The target is a DUF3883 domain-containing protein from Caulobacteraceae. Its binding site is an extended surface of helices and loops that mixes nonpolar patches with charged side chains. All statements about binding here, structures and outcomes alike, come from computation rather than measurement.

Target sequence: MKPIDLITSRRVHLARFSNRSGAEGERTAALIQSDWTERPRGAALAGLLAALKRDGVILKASSFDALATPSPLDYIDQERLRSQLALTTFIEIKTANQPRVKPGFAGFFFALTEAEIQAANQLGERHRVALFNKLTGELLLTSVPEILSRSRSTNWQVSVQL

Starting binder sequence: GVKELVEELIRLTRKYARLFLERLESIAEQYERGKELGKSKEEIIAVVKDDLEEAQRRLKEYIEVLSGLIEFIIEEAEREAAQ

A model of the two together, with the target as the first chain:
């Protein structure tokens, strides 16, 4: 596909979903450009997290936004779900919306939470970070180790409530 | 060009149709498997309902993208005809 046609396709995706303000609209735009499925809700989410826990993986729902699966997950059959999750990639989406972010996401400043880092530690290659440019529609699939290896600076912050 | 944009429209239509049908097939399989596993009717309905509502949201989003691309292609074709 020629670069202009790719850019045009991304602009159509952006136009349809970026007018839905907030983080949900941005995640929807990224999801519709991919083959990924949205993190489930309600009982399905609880079942998914419980299935992971039975295999020794303890995740917070906030550590991922989407799933890349070979086939749709079976939320009614817990044993099949467990086997499917072993083949599933858990994806966190980080959205850039500033013009200064260059192709390949040079200059993108964003946060990784403790939950996301813990998910990456537990899942290894089954955890990915998708960088999404809201202005251009560029999507780059990367990982916490790759992000940390190419970072120019990092800051740690602890927030407390007494 | 217009030709490449129509090819993209076809590609997206095939992709969205495949994704939607796969989800519907999965929902039907989950309904039957729930009965085979002895799940209560209420348990099966809760999962299937949530899946169908999500499938409906996705279908609406697919249609919005396809419609928007069609509008863009029409504009581009009009631009080329004016040259």
């Amino acid at each position: 596909m020629k670069p202009i046609d790719l850019i045009t396709s991304r602009r159509v995706h952006l136009a349809r979903f970026s007018n839905r303000s907030g983080a949900e609209g941005e995640r929807t735009a990224a999801l519709i450009q991919s083959d990924w499925t949205e993190r489930p809700r309600g009982a399905a989410l609880a079942g998914l997290l419980a299935a992971l826990k039975r295999d020794g993986v303890i995740l917070k729902a906030s550590s991922f936004d989407a799933l890349a699966t070979p086939s749709p997950l079976d939320y009614i059959d817990q044993e099949r779900l467990r086997s499917q999750l072993a083949l599933t990639t858990f994806i966190e989406i980080k959205t850039a919306n500033q013009p200064r972010v260059k192709p390949g996401f040079a200059g993108f400043f964003f946060a990784l939470t403790e939950a996301e880092i813990q998910a990456a530690n537990q899942l290894g290659e089954r955890h990915r970070v998708a960088l999404f440019n809201k202005l251009t529609g560029e999507l780059l699939l990367t990982s916490v180790p790759e992000i940390l290896s190419r970072s120019r600076s990092t800051n740690w912050q602890v927030s407390v409530q007494l | 060009g217009v030709k490449e944009l129509v090819e993209e429209l076809i590609r997206l239509t095939r992709k969205y149709a495949r994704l939607f049908l796969e989800r519907l097939e999965s929902i039907a399989e989950q309904y039957e498997r729930g009965k085979e596993l002895g799940k209560s009717k209420e348990e099966i309905i809760a999962v299937v309902k949530d899946d169908l509502e999500e499938a409906q949201r996705r279908l609406k989003e697919y249609i919005e993208v396809l419609s928007g691309l069609i509008e863009f292609i029409i504009e581009e074709a009009e631009r080329e005809a004016a040259q």

The binder is an 83-residue, two-helix minibinder that initially reaches from the target's N-terminus, past target Ile32 and Asp35, to the loop bearing target Tyr75 and Ile76. Each variant is made from, and compared with, the best design so far, called the template.

## Variant 1: Leu69→Lys

Leu69, in the binder's second helix, rests against target Val12. With lysine in its place, predicted affinity falls, and the template is unchanged. The variant cannot be placed reliably on the target, so a penalty for putting charge beside a nonpolar patch is only a possible explanation.

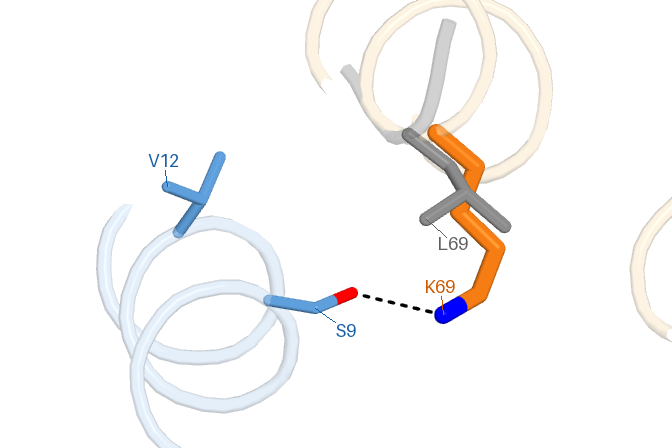
Leu69→Lys is shown near target Ser9 and Val12, with the old side chain gray, the new one orange and target residues blue. These views use one predicted model apiece and draw its polar contacts as dashes; the description keeps to bonds found in a majority of the models.

## Variant 2: Leu19→Lys, Ser40→Pro, Asp51→Met

Leu19 in the first helix grazes target Asp35, Asp51 in the second grazes target Tyr75, and Ser40 in the connecting loop has no stable contact. The combination is predicted to strengthen binding and becomes the template. Lys19 forms a salt bridge with target Asp35 and a hydrogen bond to the backbone of target Ser34, while Met51 packs against target Tyr75. Both charge pairing and nonpolar packing plausibly help, but their contributions are not separated.

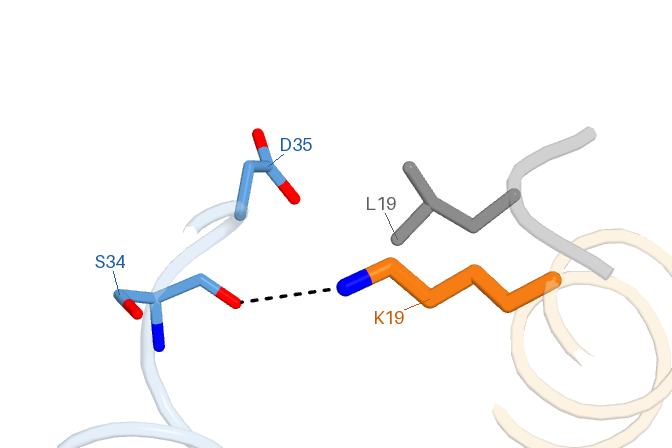
Leu19→Lys is shown with target Ser34 and Asp35.

## Variant 3: Tyr31→Ala

Tyr31, in the first helix, makes only glancing contact with target Ile76. Alanine leaves predicted binding about the same and is not kept. It also skims Ile76, suggesting that the aromatic ring adds little.

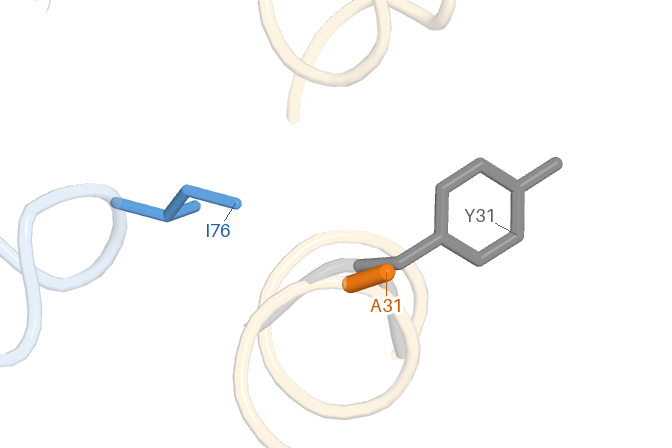
Tyr31→Ala is shown beside target Ile76.

## Variant 4: Arg11→Tyr

Binder Arg11, in the first helix, has no lasting contact with the target. The substitution is computed to be neutral, and the template stands. Tyrosine finds no partner either, which probably explains the indifference.

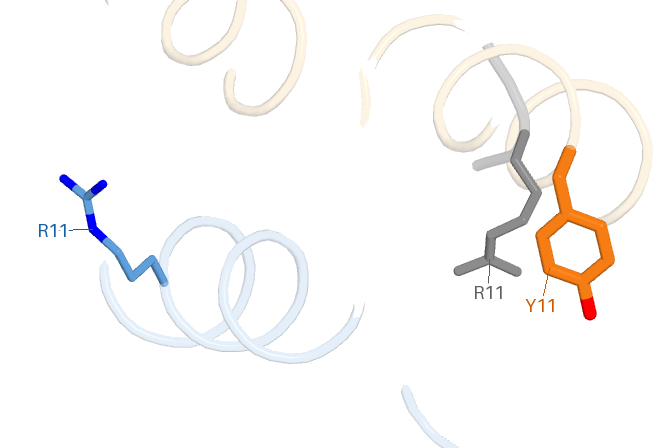
Binder Arg11→Tyr is shown with the target's own Arg11.

## Variant 5: Glu64→His

Glu64, in the second helix, brushes target Ser18 and Asn19. Predicted affinity hardly moves, so histidine is not adopted. His64 packs against and hydrogen-bonds to target Arg20, and also bonds to the backbone of target Phe17. Binder Glu61 loses its hydrogen bond to target Thr28, possibly offsetting these gains.

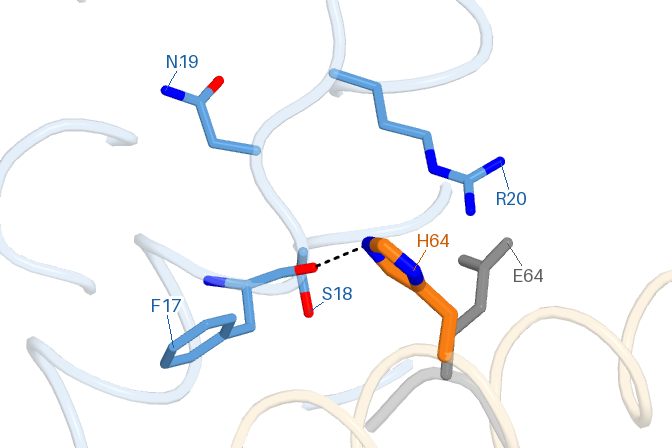
Glu64→His is shown with target Phe17, Ser18, Asn19 and Arg20.

## Variant 6: Glu8→Leu, Arg23→His, Asp50→Gln

In the first helix, Glu8 touches target Ile7, and Arg23 hydrogen-bonds to target Thr37 and pairs with Glu38. In the second, Asp50 lies against target Gly42 and bonds to the Ala43 backbone. The variant is predicted to bind about as well as the template, which stays. Leu8 meets target Pro3, His23 has no stable partner, and Gln50 touches target Arg41 and Gly42 without the backbone bond. A new salt bridge from binder Arg57 to target Glu38 may help balance the losses.

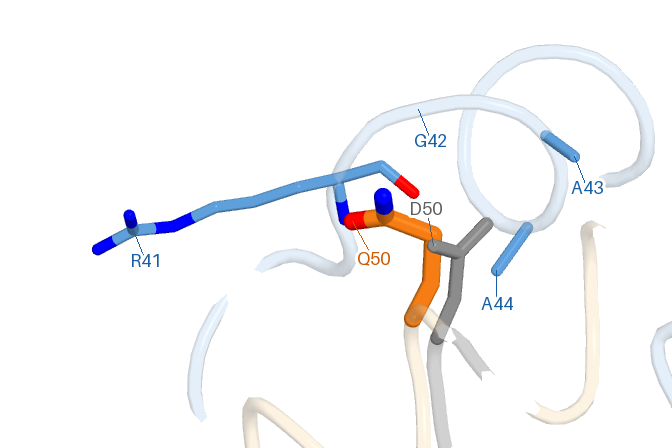
Asp50→Gln is shown with target Arg41, Gly42, Ala43 and Ala44.

## Variant 7: Glu54→Met

Glu54, in the second helix, presses against target Glu38, bringing two negative charges together. The methionine variant is a better predicted binder and becomes the template. Met54 packs against target Glu38 and Pro40, while binder Tyr16 and Phe72 gain contacts with target Ile32 and Val12, respectively. The likely benefit is that nonpolar packing replaces charge repulsion.

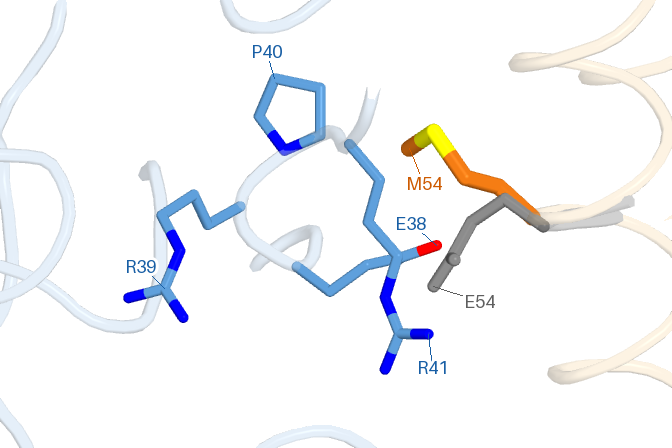
Glu54→Met is shown with target Glu38, Arg39, Pro40 and Arg41.

## Variant 8: Ile44→Val, Leu69→Trp, Glu76→Asp

Of these second-helix residues, Ile44 grazes target Ile76, while Leu69 and Glu76 have no persistent contact in this template. Predicted binding is essentially unchanged, and nothing is carried forward. Val44 still grazes Ile76, Trp69 just reaches target Arg10, and Asp76 stays free, so all three appear peripheral here.

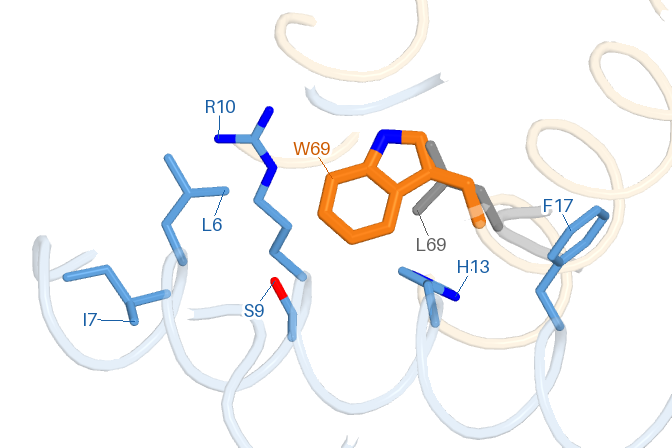
Leu69→Trp is shown with target Leu6, Ile7, Ser9, Arg10, His13 and Phe17.

## Variant 9: Glu4→Asp, Lys19→Gln, Leu37→Tyr

Along the first helix, Glu4 has no stable partner, Lys19 pairs with target Asp35, and Leu37 lies against target Asp77. Predicted affinity falls sharply, and the variant is dropped. Asp4 remains free and Tyr37 keeps the Asp77 contact, but Gln19 offers Asp35 only a neutral hydrogen bond. The lost salt bridge is a plausible cause, although no variant tests it alone.

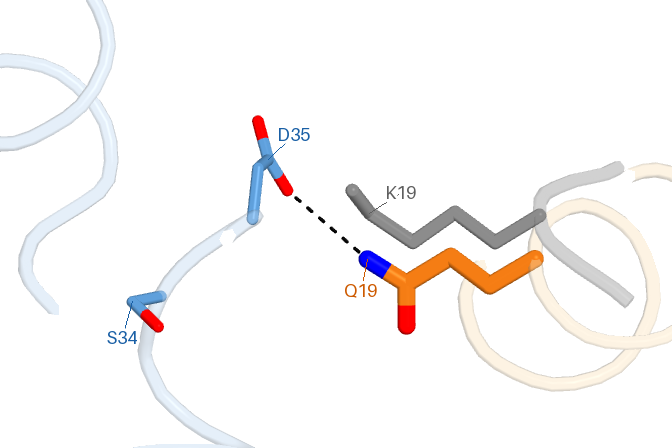
Lys19→Gln is shown with target Ser34 and Asp35.

## Variant 10: Glu8→Ile

In the current template, first-helix Glu8 holds no consistent contact. Isoleucine is predicted neither to strengthen nor to weaken binding and is not retained. It packs against target Pro3 and Ile7, but extra nonpolar contact at this end apparently adds little.

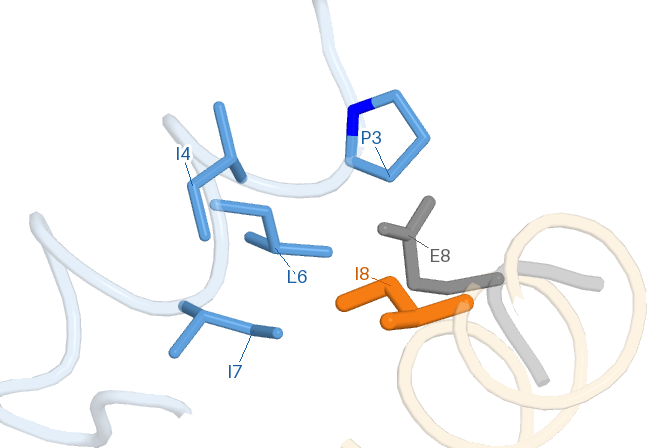
Glu8→Ile is shown with target Pro3, Ile4, Leu6 and Ile7.

## Variant 11: Leu5→Arg, Asp50→Asn, Glu64→Asp

Leu5, early in the first helix, has no stable contact, and Glu64 skims target Phe17 and Arg20. Asp50 touches target Gly42 and hydrogen-bonds to the backbone of Ala43 and Ala44. The set is computed to be unfavorable, leaving the template in place. Arg5 bonds to the backbone of target Asp5, Asp64 pairs with target Arg20, and Asn50 switches to the backbone of target Arg41. A carboxylate may better suit the backbone amides at the start of the target helix, but variant 6 tolerates glutamine, so the cause is uncertain.

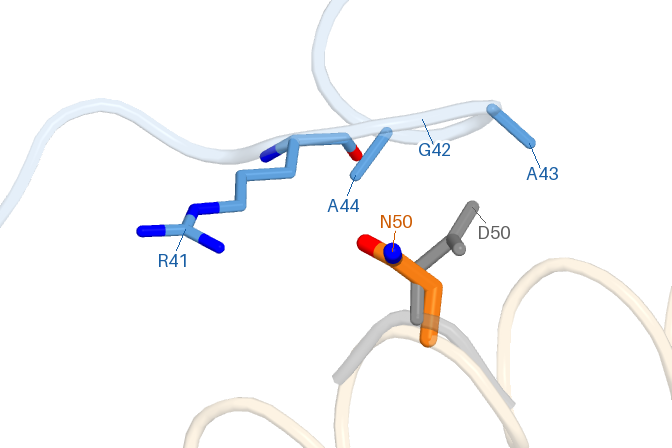
Asp50→Asn is shown with target Arg41, Gly42, Ala43 and Ala44.

## Variant 12: Arg14→Glu, Ser26→Val, Glu61→Gly

In the first helix, Arg14 lacks a regular partner and Ser26 touches target Pro72. In the second, Glu61 packs against and hydrogen-bonds to target Thr28. Predicted affinity rises, and all three substitutions enter the template. Glu14 stays free, Val26 rests on Pro72, and Gly61 only brushes target Thr28 and Ile32. Binder Gln30 also gains hydrogen bonds to target Asp74 and the Ile76 backbone while losing one to Leu73. Valine may suit the nonpolar proline ring, and glycine may ease crowding, but neither effect is isolated.

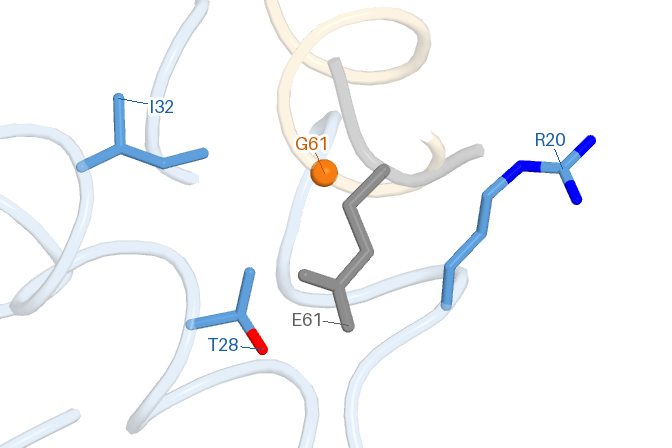
Glu61→Gly is shown with target Arg20, Thr28 and Ile32.

## Variant 13: Phe72→Glu

Phe72, in the second helix, sits against target Leu6, Ile7, Arg10 and Val12. The glutamate variant is a comparable predicted binder and is not kept. Glu72 packs against and hydrogen-bonds to target Ser9 and His13, so polar contacts may compensate for the lost aromatic packing.

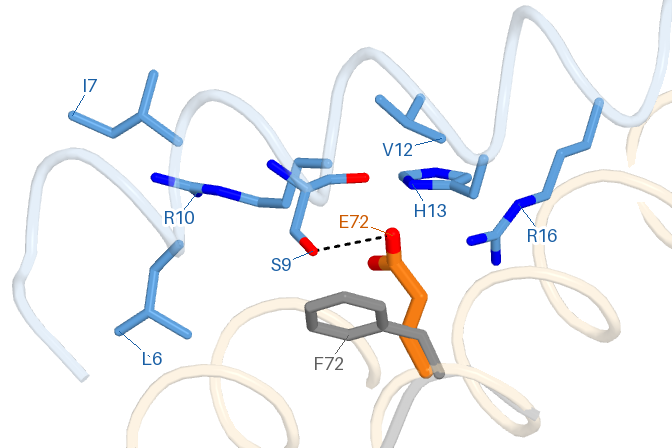
Phe72→Glu is shown with target Leu6, Ile7, Ser9, Arg10, Val12, His13 and Arg16.

## Variant 14: Tyr31→Leu, Glu64→Met, Phe72→Asp

Tyr31 now has no stable contact, Glu64 grazes target Phe17, and Phe72 covers the patch around target Ile7 and Val12. Predicted affinity holds level, and the template stays. The binder shifts on the target, with Leu31 free, Met64 against Phe17, and Asp72 hydrogen-bonded to target His13 and paired with Arg16. Again, polar partners seem able to stand in for the ring's contacts.

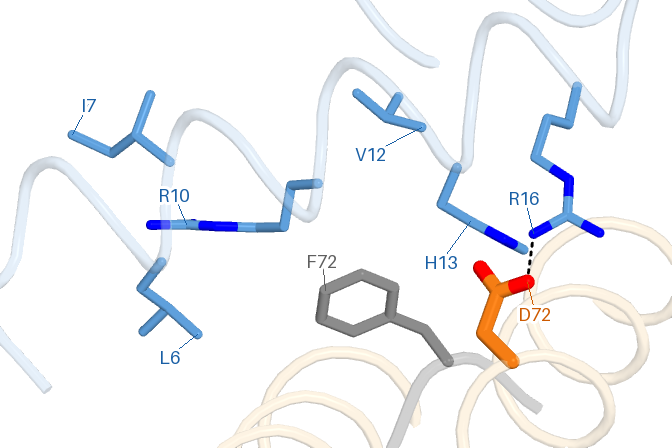
Phe72→Asp is shown with target Leu6, Ile7, Arg10, Val12, His13 and Arg16.

## Variant 15: Gln30→Ile

Gln30, in the first helix, packs against target Asp74 and Ile76 and hydrogen-bonds to Asp74 and the backbone of Tyr75 and Ile76. Isoleucine makes little difference to computed binding and is not adopted. It keeps the packing without the hydrogen bonds, and a new salt bridge from binder Arg33 to target Asp74 may cover the loss.

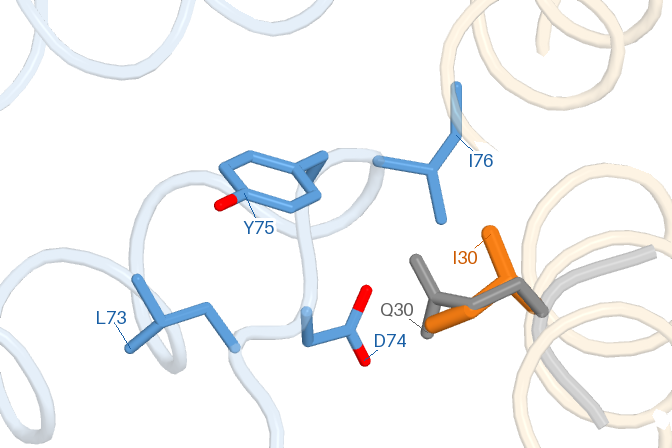
Gln30→Ile is shown with target Leu73, Asp74, Tyr75 and Ile76.

## Variant 16: Gly61→Gln, Glu64→Gln, Phe72→Ala

Gly61 lightly touches target Thr28 and Ile32, Glu64 skims target Phe17, and Phe72 packs against the target's first helix. This variant is predicted to bind worse and is discarded. Both glutamines contact Phe17, and Gln61 hydrogen-bonds to Thr28, but Ala72 scarcely reaches target Arg16. Alanine supplies neither the ring's packing nor the acids' polar bonds, which may explain the decline, though renewed bulk at position 61 could also contribute.

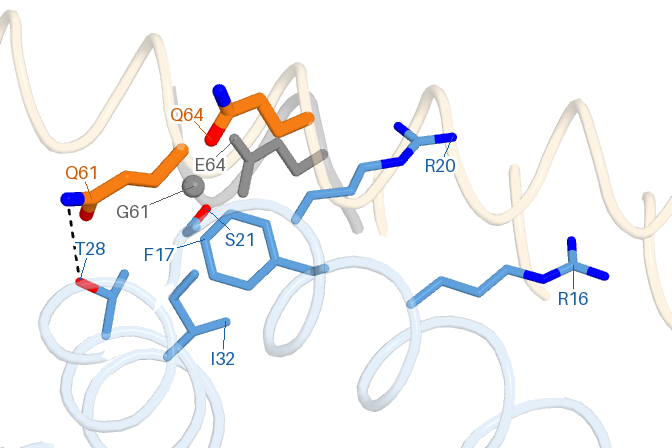
Glu64→Gln and Gly61→Gln are shown with target Arg16, Phe17, Arg20, Ser21, Thr28 and Ile32.

## Variant 17: Leu5→Val, Gln30→Lys, Asp50→Leu

Leu5 now packs against target Pro3, Leu6 and Ile7. Gln30 bonds to the target loop from Asp74 to Ile76, and Asp50 to the backbone of target Ala43 and Ala44. The result is a far poorer predicted binder and is not kept. No reliable bound arrangement emerges, so the new contacts are unknown. Disturbing three separate contact regions at once may be more than the interface can absorb.

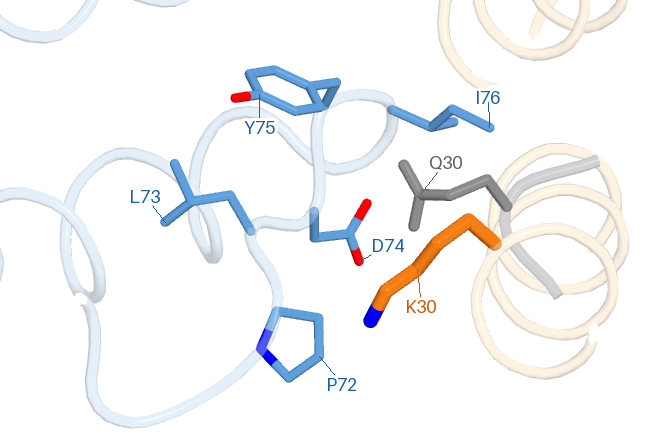
Gln30→Lys is shown with the target loop from Pro72 to Ile76.

## Final design and target preferences

The best design is variant 12, which is predicted to bind far better than the start. It carries Arg14→Glu, Leu19→Lys, Ser26→Val, Ser40→Pro, Asp51→Met, Glu54→Met and Glu61→Gly.

Final binder sequence: GVKELVEELIRLTEKYARKFLERLEVIAEQYERGKELGKPKEEIIAVVKDMLEMAQRRLKGYIEVLSGLIEFIIEEAEREAAQ

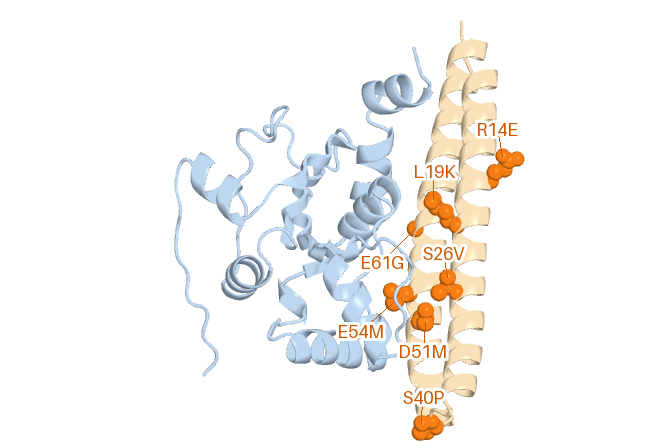
The final complex is shown with the target pale blue, the binder pale orange and side chains that differ from the start as orange spheres.

The predictions favor a binder that complements the target's acidic loops, with binder Lys19 facing target Asp35, binder Arg23 and Arg58 facing target Glu38, and binder Arg33 facing target Asp77. They favor methionine over glutamate at position 54, beside target Glu38 and Pro40, the only gain traced to a single substitution. Nonpolar Met51 against target Tyr75, Val26 against target Pro72 and a small residue at position 61 are supported only as parts of combinations.

Binder Gln30 and Asp50 supply hydrogen bonds to the target backbone, while binder Leu5 and Phe72 cover the target's first helix. Positions 30, 50 and 72 tolerate some replacements when other contacts form, and position 72 accepts either an aromatic or an acidic side chain. The predictions argue against lysine at position 69 and, less certainly, against removing the positive charge at 19, trimming 72 to alanine or altering several contact regions together.